# Side-chain changes in a nanobody designed against an acyl-CoA thioesterase

The target was a YbgC/FadM family acyl-CoA thioesterase from unclassified Campylobacteraceae.

Target sequence: MKIRVYYKDTDCGGIVYHARYLDFCEMARSELFFSRGKSPTRDGCHFAIKKIEADYIAPAKLGEMLEVRTQPAQIKHTSFSLHHEIYRDEKLLFAMDIVLVNLCQDGRPHAIHEEDRAFFKQLMA

Starting nanobody, numbered sequentially rather than by an antibody scheme: QVQLVESGGGLVQVGGSLRLSCVVSGSDFNRLVVGWYRQAPGKRREMVADISSKGYPRYAGSVKGRFTISRDNAKKTSYLQMNNVKPEDTGVYYCRLIGPDVYWGQGTQVTVSS

Computed backbone of the complex, before any changes:
């Protein structure tokens, strides 16, 4: 997924604010569903963040074109993990491992639906 | 000073196997992406495989299922296991380190004989 850096993404120093990298990754992982006519929500459940490990390797700046690369890593009973990387051209700027849990209206984790599990397995293939 | 040293190239028969190694020094190897590219005579350098710092590999379609990339972060080394090689796999294989800057090795020749 390609994303341009706009003013709203930068701090007063002219570089991308650290939290915006998380938003870029969220847009990219959501696009795995939307670009295929699917939804990341199902029957009152959604995937909530459980854990983030992020590495800020080099800054991005206003007007730069970034590429977000998303790789599914592992799928468990109620959770799954992804690996995100953000590039400018062919240079690595940011890497992140994220764990998401299928969280429903009762505020508790539930088993990932078979349709979503099949979808993740297909993306992992 | 960042250095990438490839080894393991040579002559291999069609259908055979070969293992390439790339030892990296002078870098934050464990945080970076390492990859293998190849260049046949008269052709552009093309991606073969890369592997993220956490071990998530990607492959060019022409080598998927035949080649396996791996890394050993303790040794700052990447490996390319080439199985069931084809004449089209002939070329110079370059190790590439991808971070805030991009570094290349000098290359190692692989020649597939029919």
């Amino acid at each position: 997924m390609k994303i341009r850096v706009y003013y709203k993404d930068t701090d007063c120093g002219g570089i991308v604010y650290h939290a915006r990298y998380l938003d870029f990754c969220e847009m990219a992982r959501s696009e795995l569903f939307f670009s295929r006519g699917k939804s990341p929500t199902r029957d009152g459940c959604h995937f909530a963040i459980k854990k983030i490990e992020a590495d800020y390797i080099a800054p991005a700046k206003l007007g730069e074109m970034l590429e977000v690369r998303t790789q599914p890593a592992q799928i468990k009973h109620t959770s799954f993990s992804l690996h995100h990387e953000i590039y400018r051209d062919e240079k690595l700027l940011f890497a992140m491992d994220i764990v998401l849990v299928n969280l429903c209206q009762d505020g508790r984790p539930h088993a990932i639906h078979e349709e979503d599990r099949a979808f993740f397995k297909q993306l992992m293939a | 000073q960042v250095q990438l040293v490839e080894s393991g190239g040579g002559l291999v028969q069609v259908g055979g196997s070969l293992r390439l190694s790339c030892v990296v020094s002078g870098s934050d190897f464990n945080r970076l992406v390492v990859g293998w590219y190849r260049q046949a005579p008269g052709k552009r350098r093309e991606m073969v495989a890369d592997i993220s710092s956490k071990g998530y590999p990607r492959y060019a379609g022409s080598v998927k299922g035949r080649f396996t990339i791996s890394r050993d972060n303790a040794k700052k080394t990447s490996y390319l296991q080439m199985n069931n090689v084809k004449p089209e796999d002939t070329g110079v294989y370059y190790c590439r380190l991808i971070g805030p800057d991009v570094y290349w090795g000098q290359g190692t020749q692989v020649t597939v004989s029919s």

All structures, and all effects on binding, were computed rather than measured.

## 1. I98L

The CDR3 change I98L severely compromised predicted affinity relative to the starting design, which remained the baseline. I98 had only grazed target Y87, E90, K91 and L92, yet the leucine variant could not be placed reliably on the target. Such light contacts did not explain so large a loss.

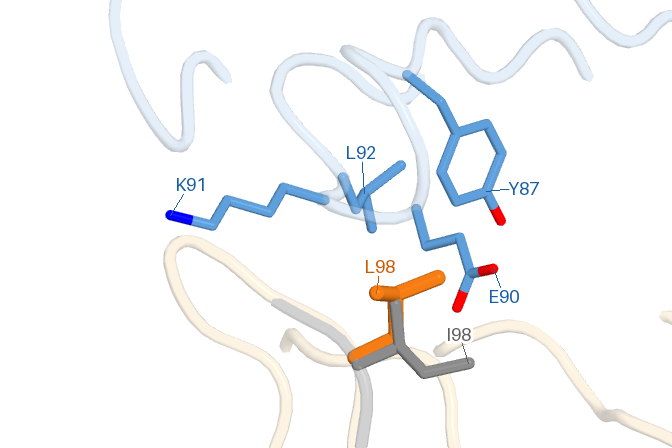
I98L, with the old side chain in gray, the new one in orange, and target Y87, E90, K91 and L92 in blue. These views use one predicted model apiece and draw its polar contacts as dashes; some don't hold up in repeat predictions, and the text doesn't count them.

## 2. R31Y, V33R, K54H and I98V

Together, R31Y and V33R in CDR1, K54H in CDR2 and I98V in CDR3 were predicted to make a looser binder, and were dropped. R33 gained a salt bridge to target E85 and a hydrogen bond to Y87, while H54 hydrogen-bonded to target D97. V98 remained peripheral. Y31 lay against target D55 but lacked arginine's salt bridge, a possible cost that could not be separated from the other changes.

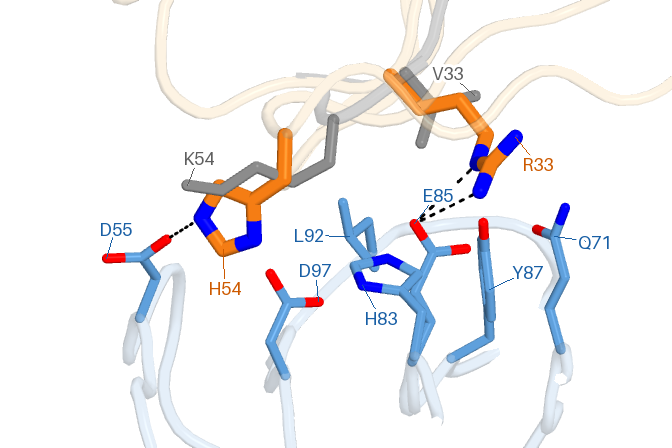
V33R and K54H, with target residues including E85, Y87 and D97.

## 3. R31N, S52K, P57S and R58Q

With R31N in CDR1 and S52K, P57S and R58Q in CDR2, predicted binding suffered greatly, and the baseline stood. The original residues had supplied, respectively, a salt bridge to target D55, packing against H83, a backbone hydrogen bond to Q71 and contact with R69. No dependable complex emerged, and no single change could be blamed.

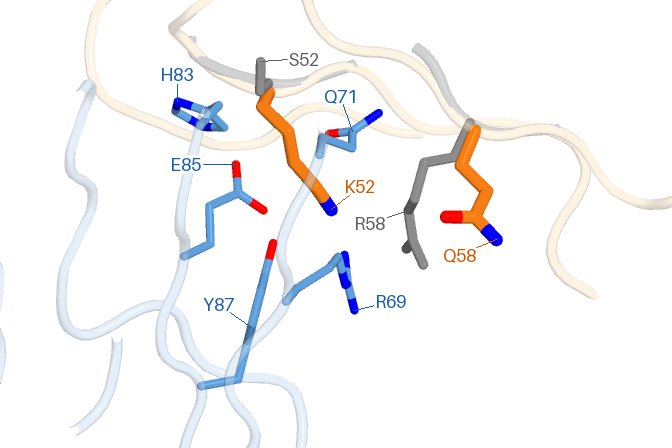
R58Q and S52K laid onto the baseline pose, near target R69, Q71 and H83.

## 4. Y56S

The computed effect of Y56S in CDR2 was a sharp reduction in target engagement, so it was discarded. The tyrosine had rested against target A73 and H83, whereas the serine variant had no well-defined binding position. Serine was probably too small and polar to cover this patch.

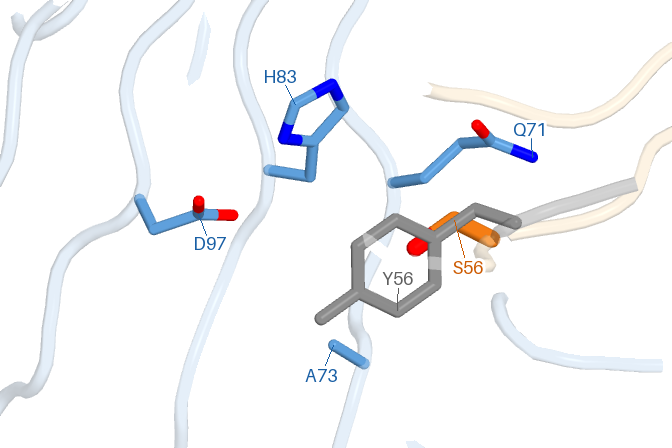
Y56S beside target Q71, A73, H83 and D97.

## 5. Y56L

The Y56L variant looked like a better binder in the predictions and became the baseline. Leucine preserved the packing against target A73 and H83 and extended it to Q71. Set beside the serine result, this suggested that the patch favored a substantial nonpolar surface but did not require an aromatic ring.

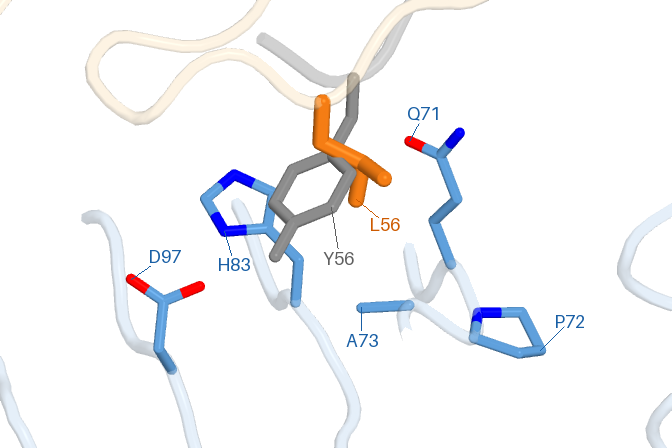
Y56L beside target Q71, P72, A73, H83 and D97.

## 6. P100A

With P100A in CDR3, the binder was predicted to grip the target less well, and proline was kept. Its ring had sat against target loop residues I57 and A58, which the smaller alanine only brushed. Binder L32 picked up contact with I57, apparently too little to compensate.

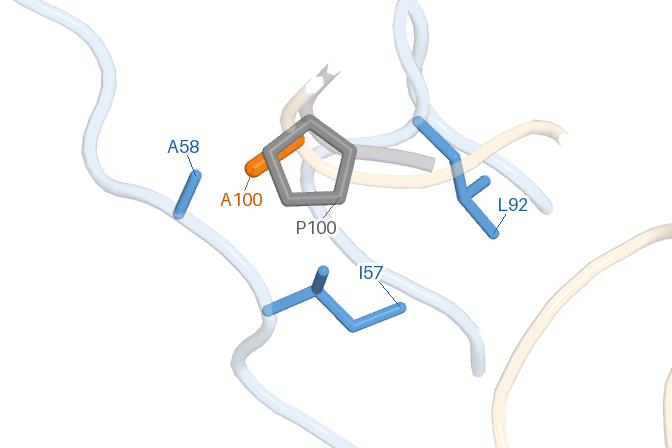
P100A near target I57, A58 and L92.

## 7. S52Y

Predicted affinity was compromised by S52Y in CDR2, leaving the baseline unchanged. Serine had contacted target H83, and tyrosine reached both H83 and A95. The contacts offered no clear reason for the decline, showing that a larger footprint was not automatically a better one.

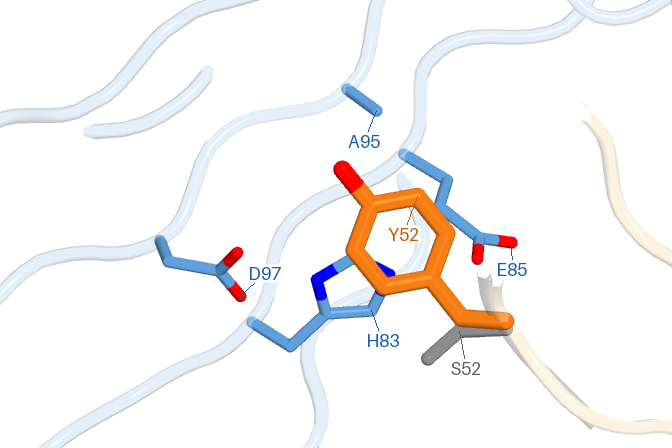
S52Y near target H83, E85, A95 and D97.

## 8. R58Y

R58Y in CDR2 was expected to make a much looser binder and was not adopted. Arginine had lain close to the like-charged target R69, but it had also packed against Q71, which tyrosine scarcely reached. The lost packing may have outweighed any relief from charge repulsion.

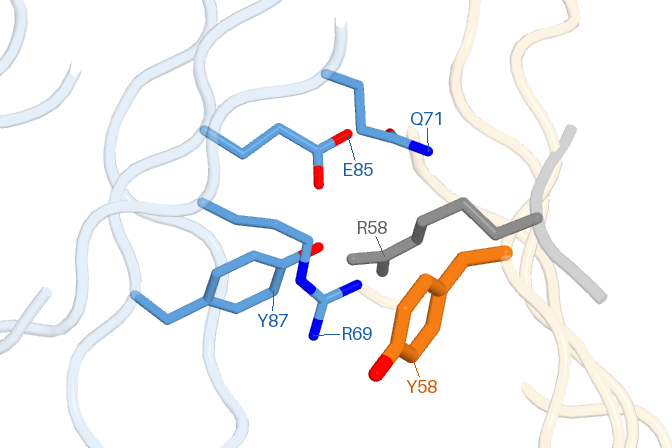
R58Y near target R69, Q71, E85 and Y87.

## 9. R96L

In the case of R96L in CDR3, modelled binding suffered heavily, so arginine stayed. R96 had formed a salt bridge with E90 in a target loop. Leucine, shorter and uncharged, could not supply that pairing, which plausibly explained why no convincing complex was found.

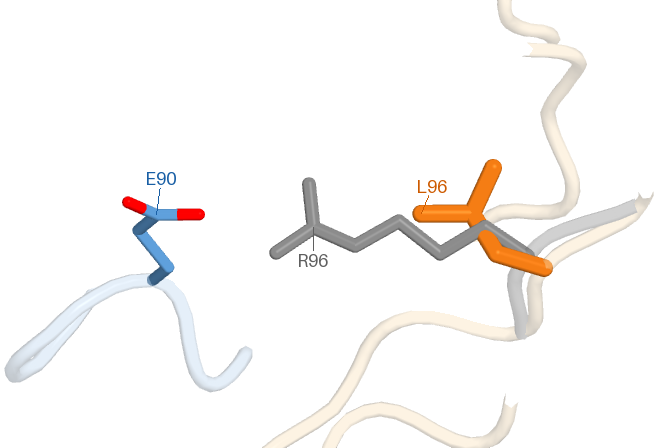
R96L laid onto the baseline pose, beside target E90.

## 10. P100L

The predicted effect of P100L was greatly reduced engagement, and the change was rejected. Proline's packing against target I57 and A58 gave way to an uncertain placement of the whole binder. Since both a smaller and a larger nonpolar residue had fared worse, proline's shape or its restraint of the backbone probably mattered.

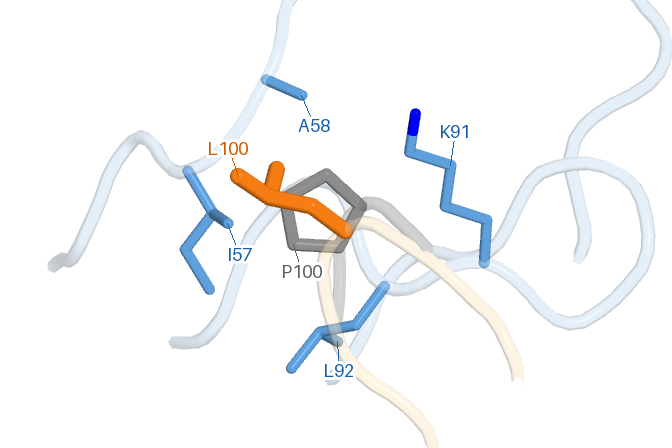
P100L near target I57, A58, K91 and L92.

## 11. L32I

The L32I variant, altered in CDR1, looked like a far worse binder computationally and was set aside. Leucine had lightly touched target I57 and L92, while isoleucine held no consistent contact. Elsewhere, binder R58 shifted its packing from target Q71 to R69, and binder R96 added packing against E90. These modest rearrangements did not readily account for the size of the loss.

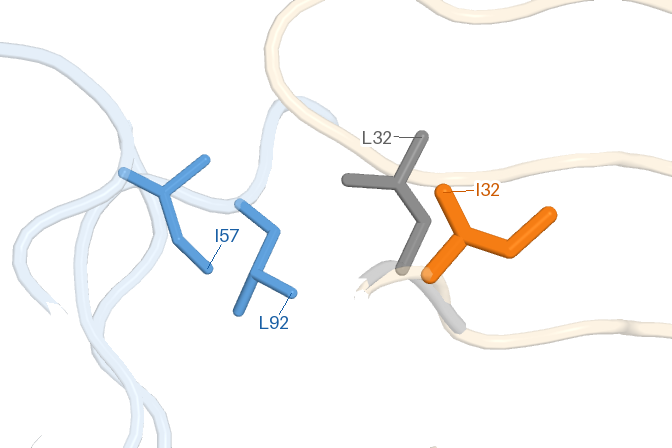
L32I with target I57 and L92.

## 12. R31K

With R31K in CDR1, the modelled grip on the target weakened, and the baseline was retained. Arginine had made a salt bridge to target D55 and a hydrogen bond to the backbone of the target's own Y56. Lysine merely rested against D55, although binder K54 gained packing against target D97. Positive charge alone thus seemed insufficient to replace arginine's branched, hydrogen-bonding tip.

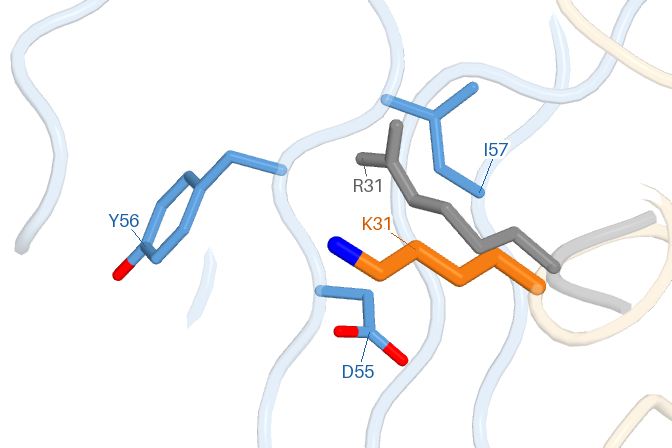
R31K beside target D55, Y56 and I57.

## 13. P100E

P100E severely compromised computed affinity and was not carried forward. Where proline had fitted against target I57 and A58, glutamate yielded no trustworthy arrangement. A flexible, charged side chain was presumably a poor substitute for a compact ring at this nonpolar spot.

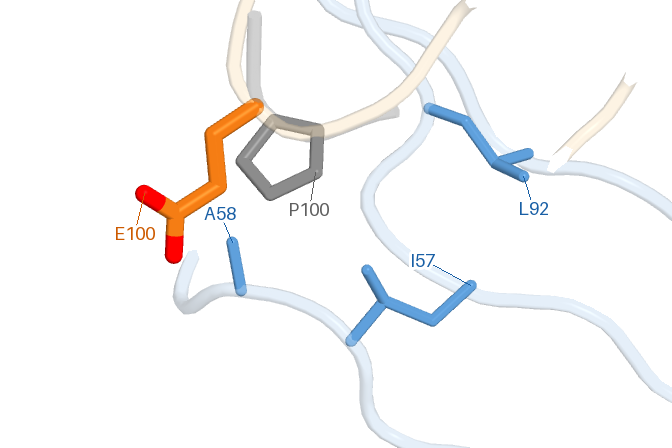
P100E laid onto the baseline pose, near target I57, A58 and L92.

## 14. L56Y, R58Y, P100A and D101G

Combining L56Y and R58Y in CDR2 with P100A and D101G in CDR3 was predicted to make a far looser binder, so the baseline held. No reliable complex was obtained. The first three changes each installed a residue that had fared worse in a single comparison, at positions packing against target Q71, A73, H83, I57 and A58. The effect of losing D101, which had only skimmed target K91, was not isolated.

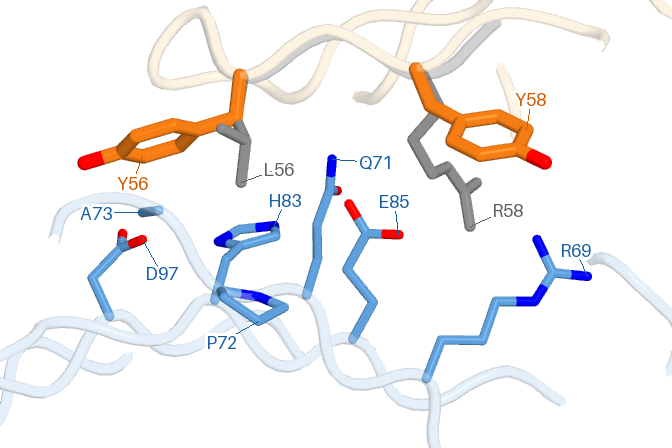
R58Y and L56Y laid onto the baseline pose, near target R69, Q71, A73 and H83.

## 15. L56P

As for L56P, predicted binding suffered badly, and leucine was retained. Proline still packed against target Q71 and A73 but no longer against H83. A backbone hydrogen bond to Q71 appeared at binder position 56 as the one from P57 vanished. Reduced coverage and an altered CDR2 backbone may have outweighed the new contacts from binder S52 to H83 and from K54 to target D97.

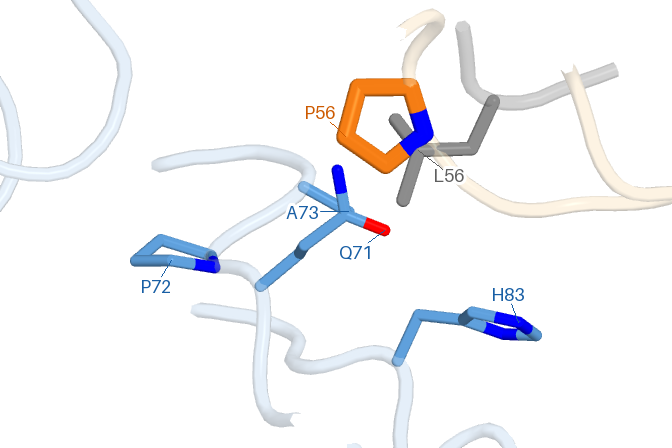
L56P beside target Q71, P72, A73 and H83.

## 16. G99F

The modelled effect of G99F in CDR3 was a steep fall in engagement, and glycine stayed. G99 had shared a backbone-to-backbone hydrogen bond with target strand residue L92, whereas the variant found no clear seat on the target. That close approach probably left no room for a phenyl ring, or needed a backbone conformation favored by glycine.

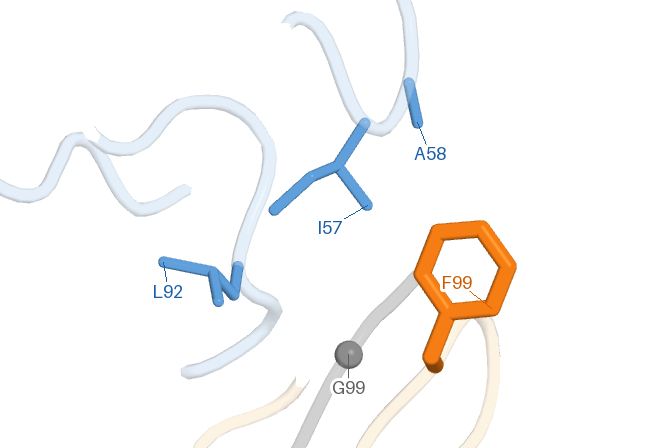
G99F laid onto the baseline pose, near target I57, A58 and L92.

## 17. R31H, S52Y, K54R and L56Y

The variant combining R31H in CDR1 with S52Y, K54R and L56Y in CDR2 looked like a better binder in the predictions, and all four changes entered the baseline. K54 had formed a salt bridge with target E53 alone. R54 bridged E53, D55 and D97 and also hydrogen-bonded to the E53 backbone, consistent with the ability of a guanidinium group to donate in several directions.

H31 gave up arginine's bonds to the target and packed against D55, which gained a hydrogen bond from Y52. That tyrosine also covered target H83, L92 and A95. Binder Y56 kept contact with A73 and H83, and exchanged Q71 for packing and a hydrogen bond at D97. Both tyrosines had been the poorer choice in single comparisons, which suggested cooperation around the acidic patch, although no one change could be credited.

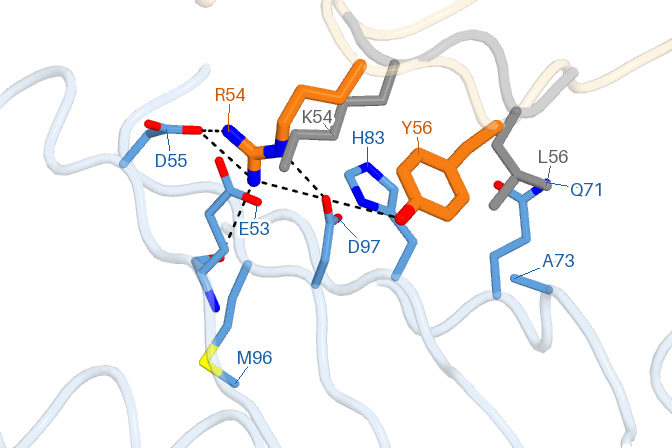
L56Y and K54R, with target residues including E53, D55, A73, H83 and D97.

## 18. L32D

With L32D in CDR1, the binder was predicted to grip the target better, and this variant became the baseline. Leucine and aspartate alike made only glancing contact with target L92, and binder P100 lost its packing against A58. The contacts therefore left the gain unexplained.

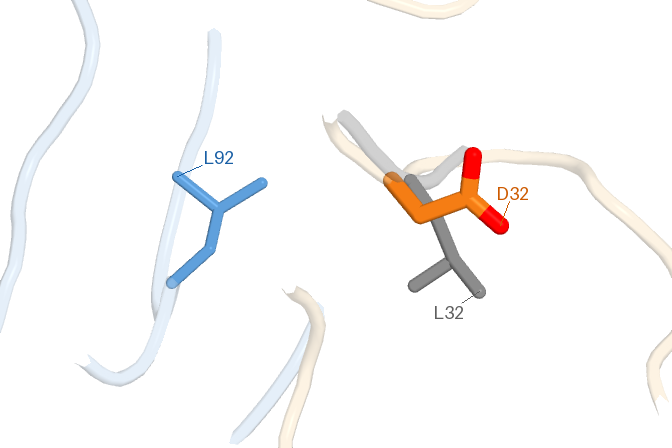
L32D near target L92.

## 19. D32L, Y52F, R54L and D101G

D32L, Y52F, R54L and D101G, spread over all three CDRs, severely compromised predicted affinity and were discarded. The complex could not be modelled with confidence. Y52F removed the hydroxyl that had bonded to target D55, and R54L removed the charge that had paired with E53, D55 and D97. Dismantling this network was a plausible cause, but D32L also reversed a favorable change, and D101G was never tested alone.

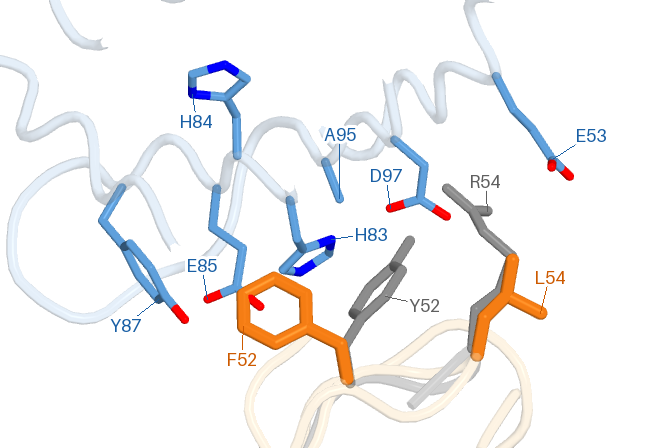
Y52F and R54L laid onto the baseline pose, near target E53, H83, A95 and D97.

## The final design and the target's preferences

The best design was variant 18, which was predicted to bind far better than the starting nanobody, through a confidently modelled interface. It carried R31H, L32D, S52Y and K54R, position 56 having returned to tyrosine.

Final sequence: QVQLVESGGGLVQVGGSLRLSCVVSGSDFNHDVVGWYRQAPGKRREMVADIYSRGYPRYAGSVKGRFTISRDNAKKTSYLQMNNVKPEDTGVYYCRLIGPDVYWGQGTQVTVSS

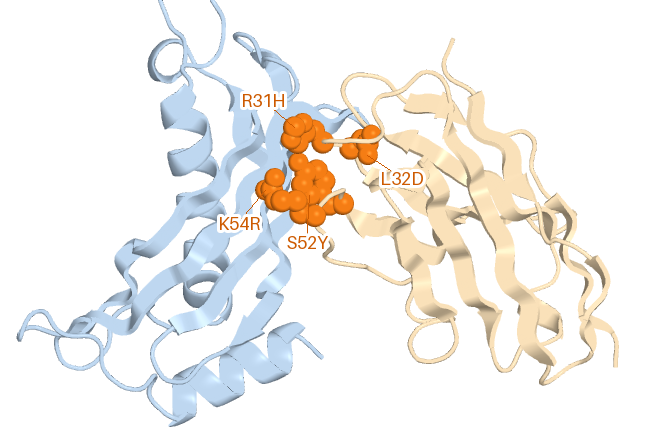
The final complex, with the target in pale blue, the binder in pale orange and the side chains that differ from the start as orange spheres.

The predictions favored a binder that met the target's acidic strand residues E53, D55 and D97 with a positive charge surrounded by hydrogen-bonding side chains. Binder R54 reached all three, while H31 and Y52 bonded to D55 and Y56 bonded to D97. These residues were favored as a set, since Y52 introduced alone was detrimental. Position 56 also appeared to need enough bulk to cover target A73 and H83: leucine was preferred in the original setting, and tyrosine served in the final one.

Around this center, the predictions favored keeping binder R96 for its salt bridge to target E90, G99 for its backbone bond to L92, and P100 for its fit against I57. Target Q71 was held by the backbone of binder P57 and by R58, which did better than tyrosine despite the nearby target R69. Aspartate at binder position 32 and isoleucine at 98 were each preferred to leucine, although neither made much contact.

The changes to avoid, on these predictions, were serine or proline at 56, a bulky residue at 99, replacement of the proline at 100 and loss of the charge at 96. Seemingly conservative changes also called for caution, as I98L, L32I and R31K each lowered predicted binding.